# Swapping side chains on a minibinder for a Chloroflexota cyclase

The target was a cyclase from Chloroflexota.

Target sequence: MTQQRTPNIFEHRSVIPATMDQMMAFHNDPRALSMLTPPPIFVQLHRRDLKSLTEGEMEFTLWFGPLPIRWTARHEPGPSPTSFLDRMISGPVERWEHEHIFTQKEDGIELLDRLTIEYKRSGFWAIFTRLFFAGLPLRFLFIYRHLRTRMGVKRYAQNGQVAA

Starting binder sequence: MFKLDVLIEEYDGKYDVVIALEPYDEDEDELGPPLAAAFVVVKTKEEILEAVKKAVEFVKKKYGLKLLSVDFDEKDNYIEFTFNKKGQ

Predicted starting complex, target first:
């Protein structure tokens, strides 16, 4: 009997003092990927064919200095009406499924980032992603993303429109 | 303008401190590309203050900035420093 290893699951959550409309507007912003990617990683967007948070595709390159990482992501519905899934279609791991789950709280919106990741078995990318798409680097990434979300939602009025 | 933002989270009996520096266009109400970020794990609130003070002094010196304001959200452990470039 072959025992299958469970996928690696990473979660990070915090409550952001914003309305649901502000959170949705921020995540719909075409610049969100850039704003949510920490330096010194540079994002080169190739294609953004999103019809909504829950439908469409993006293709981009993450530049870790001179190292390019080509990535294609598809947006799908998440586990609740106020959620979406960012699924890797092509990239440096076997599986990358990133759920964004927004829950109304009395003090704002709780954002839960839930990442399911399966690494390649061998090769350069298997080693690289186990070092940099795991552990402390992931913890930094998601705290950084929550910080930038907190900053970015302020641009929008409480109903989600851009403030004048 | 420039903003230096700090988010502090408790994790495993310690504090995770993320600090980020971004240009800010007040007229467009827009954050620019990130200039720098840091992540430190410290044991005490005093060490948090030390890390934040060091970051503020570093960015002031490196980028020639003048502090305009500090906004502090104690409930969410969030601090925002707003700077302008010296000579503006």
């Amino acid at each position: 009997m072959t025992q299958q290893r469970t996928p690696n699951i990473f979660e990070h959550r915090s409550v952001i003092p914003a309305t649901m409309d502000q959170m949705m507007a921020f995540h719909n912003d075409p610049r969100a990927l850039s704003m949510l990617t920490p330096p010194p990683i540079f994002v080169q967007l190739h294609r953004r064919d999103l019809k909504s948070l829950t439908e469409g595709e993006m293709e981009f390159t993450l530049w870790f200095g001179p190292l390019p990482i080509r990535w294609t992501a598809r947006h799908e519905p998440g586990p609740s009406p106020t959620s979406f899934l960012d699924r890797m279609i092509s990239g440096p791991v076997e599986r990358w499924e990133h759920e964004h789950i927004f829950t109304q709280k009395e003090d704002g919106i709780e954002l839960l980032d839930r990442l399911t990741i399966e690494y390649k078995r061998s090769g350069f990318w298997a080693i690289f992603t186990r070092l940099f798409f795991a552990g402390l680097p992931l913890r930094f990434l998601f705290i950084y993303r929550h910080l930038r979300t907190r900053m970015g939602v302020k641009r929008y009025a409480q109903n989600g429109q851009v403030a004048a | 303008m420039f903003k230096l933002d700090v988010l502090i989270e408790e994790y495993d009996g310690k504090y995770d401190v993320v600090i980020a520096l971004e240009p800010y266009d007040e007229d467009e109400d827009e954050l620019g590309p990130p200039l720098a970020a840091a992540f430190v794990v410290v044991k005490t609130k005093e060490e948090i203050l030390e890390a934040v003070k060091k970051a503020v002094e570093f960015v002031k010196k490196k980028y020639g900035l003048k502090l305009l304001s500090v906004d502090f959200d104690e409930k969410d452990n969030y601090i925002e420093f707003t700077f302008n470039k010296k000579g503006q």

Every structure and binding outcome here came from computation, not measurement.

1. The binder swap A37I was predicted to reduce affinity relative to the starting design, which remained the parent sequence. On strand 4, alanine had rested against the target's P39, F140 and Y144. Isoleucine kept P39 and Y144 but lost F140, suggesting that the branched side chain fitted this hydrophobic patch awkwardly in this sequence.

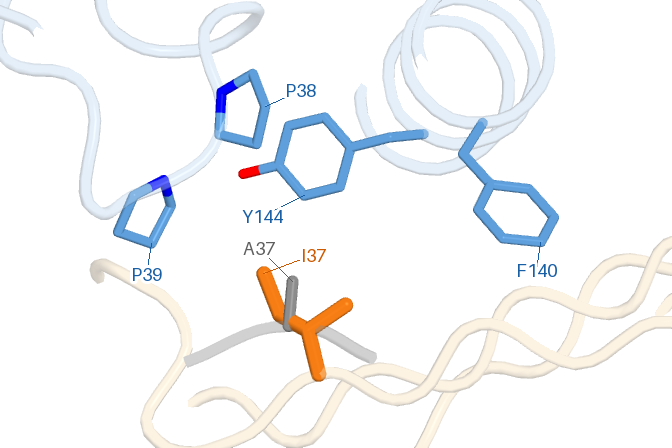
A37I beside target P38, P39, F140 and Y144, with the old side chain in gray, the new one in orange and target residues in blue. Each close-up shows one of several predicted models, with close polar atoms joined by dashes; some don't hold up in repeat predictions, and the text doesn't count them.

2. Incorporating A20V/E22F lowered predicted affinity, and the pair was dropped. On strand 2, valine pressed against target Y144 and L147, which alanine had only grazed. Phenylalanine lay against target R148 and M151, giving up glutamate's salt bridge to R148. Binder V18 and A37 also lost touch with target Y144, so the added bulk may have disturbed neighboring packing.

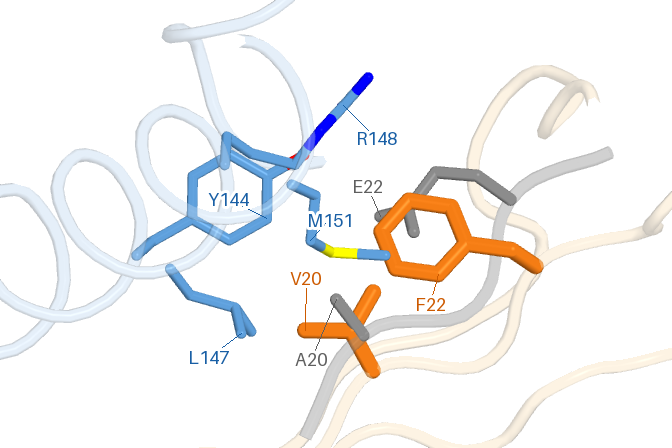
A20V/E22F with target Y144, L147, R148 and M151.

3. The computed verdict on A37G/E80D was much weaker binding, so the parent sequence stayed. The mutant could not be placed reliably on the target. Glycine removed the methyl group that had met target P39, F140 and Y144, and may have loosened strand 4. Binder E80, on strand 6, had only brushed target K154, but its shortening could also have mattered.

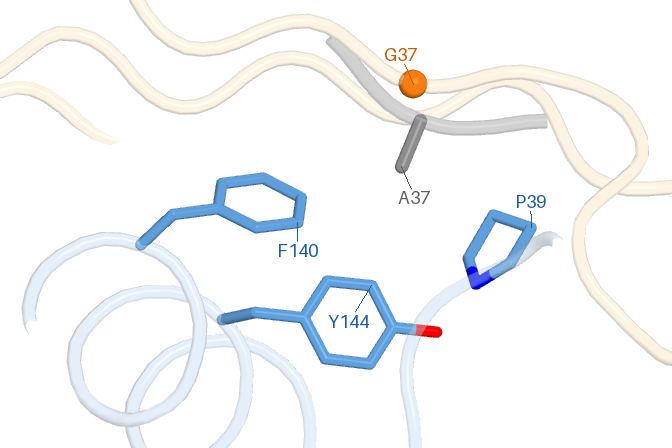
A37G with target P39, F140 and Y144.

4. Set against the parent sequence, V18N/E22D came out far worse in predicted binding and was discarded. No dependable bound structure emerged. Binder V18 had nestled among target F140, I143 and Y144, a greasy setting for a polar asparagine, while the shorter acid at 22 may have struggled to reach target R148. Either strand 2 swap could have been responsible.

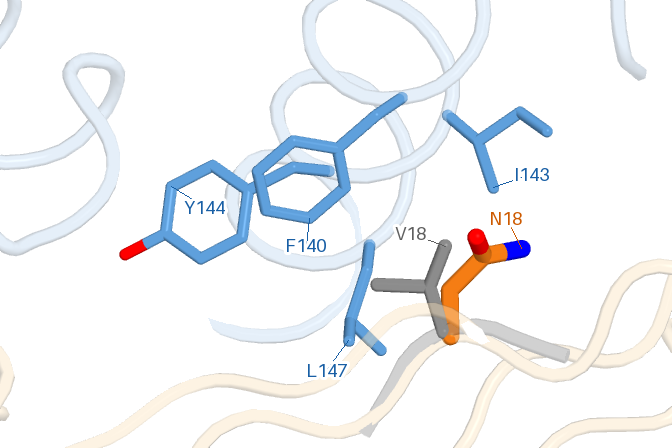
V18N, overlaid on the parent sequence's pose, with target F140, I143, Y144 and L147.

5. Compared with the parent sequence, the binder carrying D5G/E9S showed a large gain in predicted affinity and became the new parent. On strand 1, glycine removed a charge that had sat against the target's hydrophobic L147 and M151. Serine gave up a hydrogen bond to target H12 but still touched I143. Elsewhere, binder L7 reached target I143, and binder E22 gained a salt bridge to target R155. Shedding two acids plausibly let the sheet settle against the nonpolar helix face, though their contributions could not be separated.

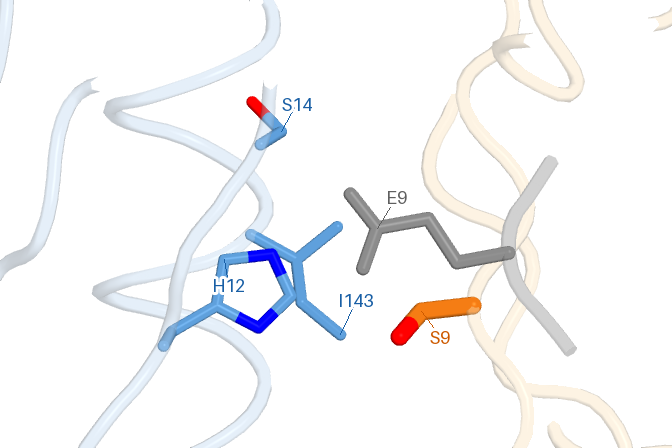
E9S with target H12, S14 and I143.

6. A38L/E80G was classed as strongly affinity-reducing in the prediction and was not kept. The mutant had no trustworthy binding arrangement, and the old contacts offered little explanation: binder A38, on strand 4, had only skimmed target F140, and binder E80 had no consistent partner. A bulkier residue in one strand or a flexible glycine in another may have unsettled the binder's own fold.

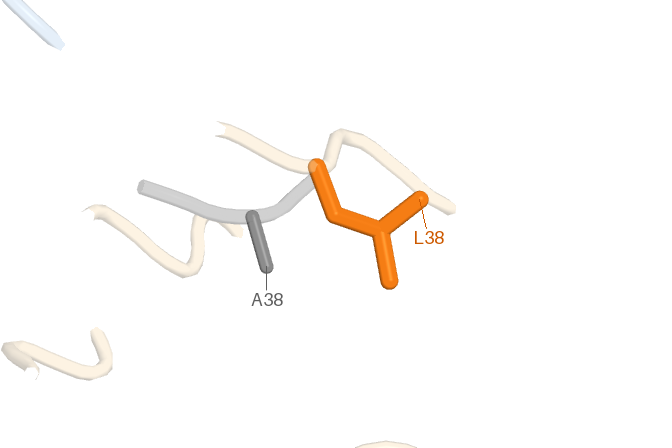
A38L, with no target residue near enough to be drawn.

7. Introducing K3I/Y78E sharply cut predicted affinity, leaving the parent sequence in place. The complex could not be modelled with confidence. Binder Y78, on strand 6, had leaned on target L147 and R150, and glutamate would be a poor substitute for that broad ring, even near an arginine. Binder K3, on strand 1, had made only glancing contact with target M151, but its swap could not be cleared of blame.

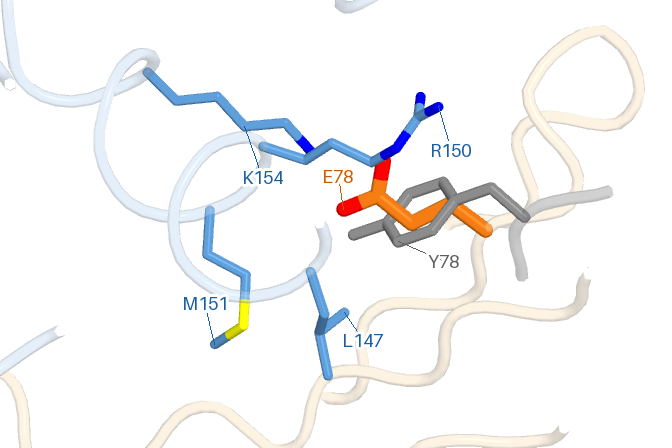
Y78E with target L147, R150, M151 and K154.

8. The forecast for K3I/L7W was that it greatly weakened binding, and it was set aside. Again, the binder's placement was uncertain. Its L7, on strand 1, had fitted against target I143, H146 and L147, where tryptophan may simply have been too large. Because this mutant shared K3I with the previous one, that swap remained a possible cause of both losses.

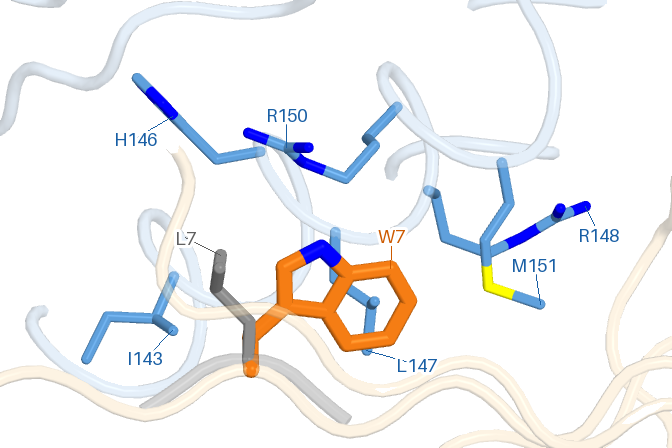
L7W, overlaid on the parent sequence's pose, with target residues including I143, H146 and L147.

9. Against the parent sequence, L31E/D76T registered about equal predicted binding and was not adopted. Binder L31, on strand 3, had touched target F26, M35, G152 and R155; glutamate traded some of that packing for salt bridges to R31 and R155, but came near the target's like-charged D29. In a binder loop, threonine at 76 replaced a salt bridge to target R150 with a hydrogen bond. Gains and losses appeared to cancel.

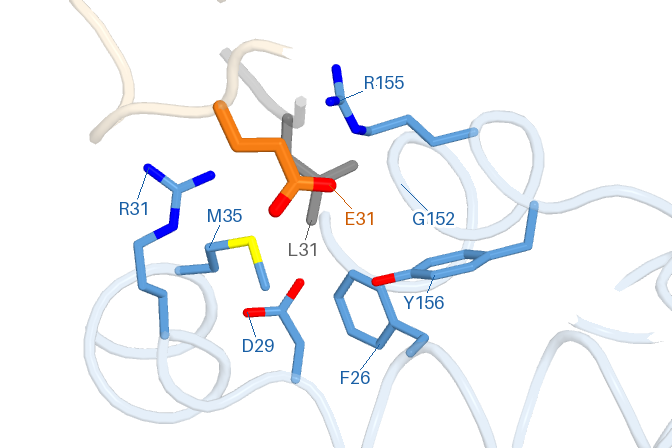
L31E with target residues including F26, D29, R31, M35 and R155.

10. Relative to the parent sequence, the mutant with A37I showed a gain in predicted affinity, and the swap was carried forward. Here alanine had reached only target P39 and Y144, and isoleucine added F140. The same swap had lost that contact in the first mutant. The backgrounds differed only by D5G/E9S, which may have shifted the sheet enough to accommodate a larger side chain.

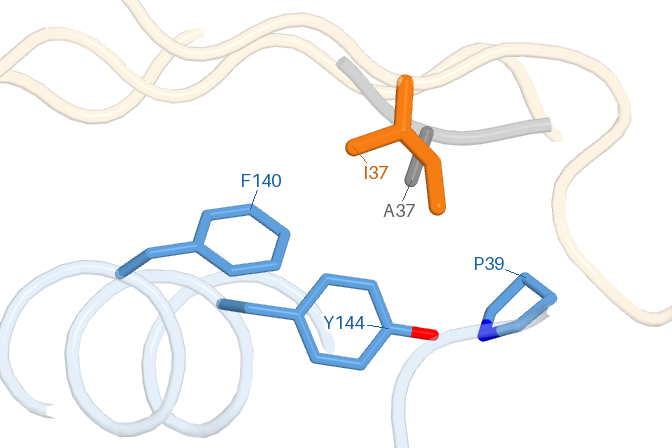
A37I with target P39, F140 and Y144.

11. E22F/D76E was predicted to enhance affinity, and both swaps joined the parent sequence. Phenylalanine surrendered the salt bridge to target R148 but kept packing against R148 and M151 and added Y144. The longer acid at 76 left target R150 to touch V15 and hydrogen bond to its backbone. Neither swap was tested alone, so the earlier loss with E22F could have reflected either its partner A20V or the older background.

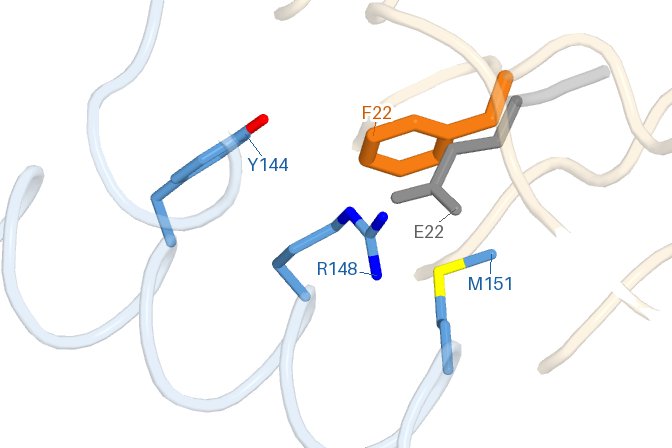
E22F with target Y144, R148 and M151.

12. Adding K3R/V18L did not appreciably alter predicted affinity, and the parent sequence stood. Arginine, like lysine, hardly reached target M151. Leucine kept valine's contacts with target F140, I143 and Y144 and added L147, but binder S9 and D16 lost their hold on target I143. Packing seemed to be redistributed with no net benefit.

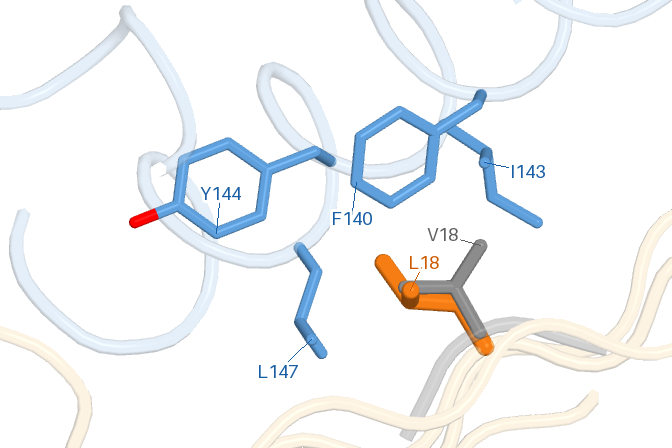
V18L with target F140, I143, Y144 and L147.

13. The expectation for E76T was essentially unchanged binding, and it was not retained. Threonine still touched target V15, but exchanged the hydrogen bond to that backbone for one to target R150. This loop position evidently did not need a negative charge, perhaps because it had more than one polar partner within reach.

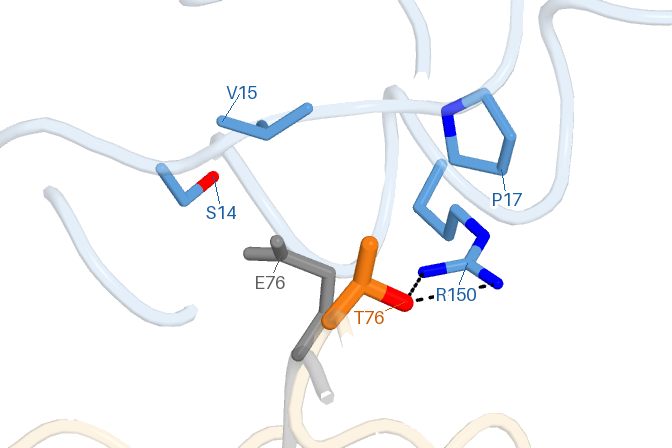
E76T with target S14, V15, P17 and R150.

14. Weighed against the parent sequence, V18L/E76T came out roughly level in modelled affinity and was passed over. Leucine again added target L147 while binder S9 and D16 lost target I143, and threonine again hydrogen bonded to target R150. Since E76T alone had made little difference, V18L also appeared close to neutral.

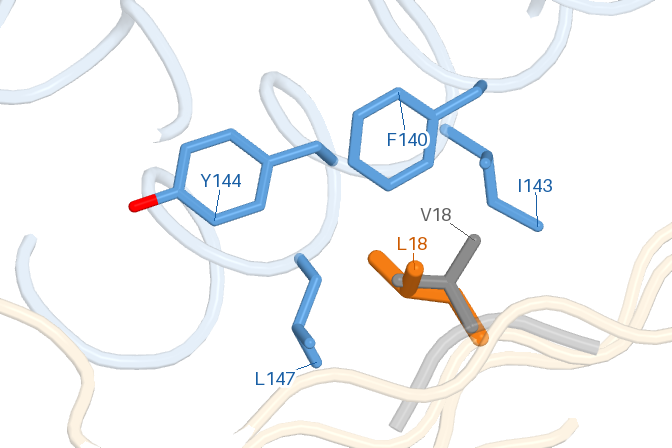
V18L in the V18L/E76T mutant, with target F140, I143, Y144 and L147.

15. Next to the parent sequence, the binder carrying E30I showed no real change in predicted affinity, so the swap was left out. On strand 3, glutamate had formed salt bridges with target R31 and R155. Isoleucine instead lay against target R148 and M151, contacts that binder L31 lost, while binder E76 gained a salt bridge to target R150. This edge of the interface seemed able to rearrange around either chemistry.

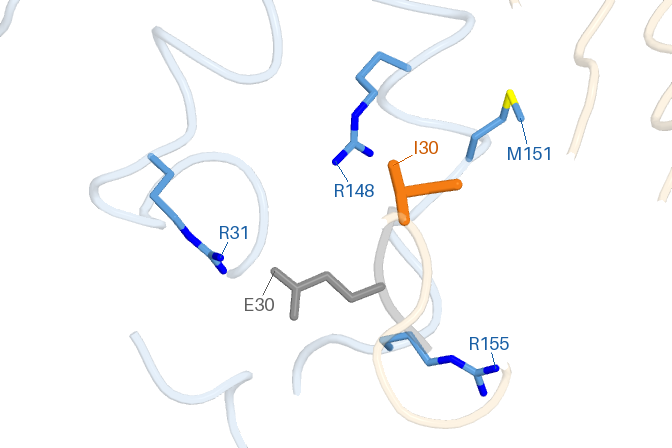
E30I with target R31, R148, M151 and R155.

The best design overall was mutant 11, which carried D5G/E9S/E22F/A37I/D76E. It was predicted to bind far better than the starting design, with a confidently modelled interface.

Final binder sequence: MFKLGVLISEYDGKYDVVIALFPYDEDEDELGPPLAIAFVVVKTKEEILEAVKKAVEFVKKKYGLKLLSVDFDEKENYIEFTFNKKGQ

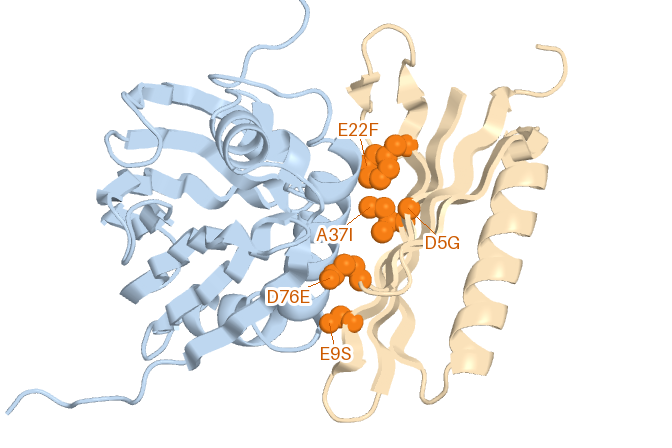
The final complex, with the target in pale blue, the binder in pale orange and side chains that differ from the start as orange spheres.

For this target, the predictions favor a binder sheet that covers the helix face formed by F140, I143, Y144, L147 and M151 with nonpolar side chains. On the binder, that means leucine at 7, valine or leucine at 18, and aromatic rings at 39 and 78. Small, uncharged residues at 5 and 9 are favored as a pair. With those in place, isoleucine suits 37, and phenylalanine fits 22 alongside glutamate or threonine at 76.

Around that core, the modelled interface pairs opposite charges: binder D16 with target R139, binder D73 with target R150, and binder K75 with target D107, though none of these was varied. Binder position 30 accepts either glutamate or isoleucine.

The predictions argue against keeping acids at both binder positions 5 and 9. They also caution against a polar residue at 18, glycine at 37 or 80, an acid at 78, isoleucine at 3, a shorter acid at 22, and extra bulk at 7, 20 or 38, although each of those warnings rests on paired swaps. Above all, they favor hydrophobic side chains sized to the space that the rest of the sheet leaves against the helix.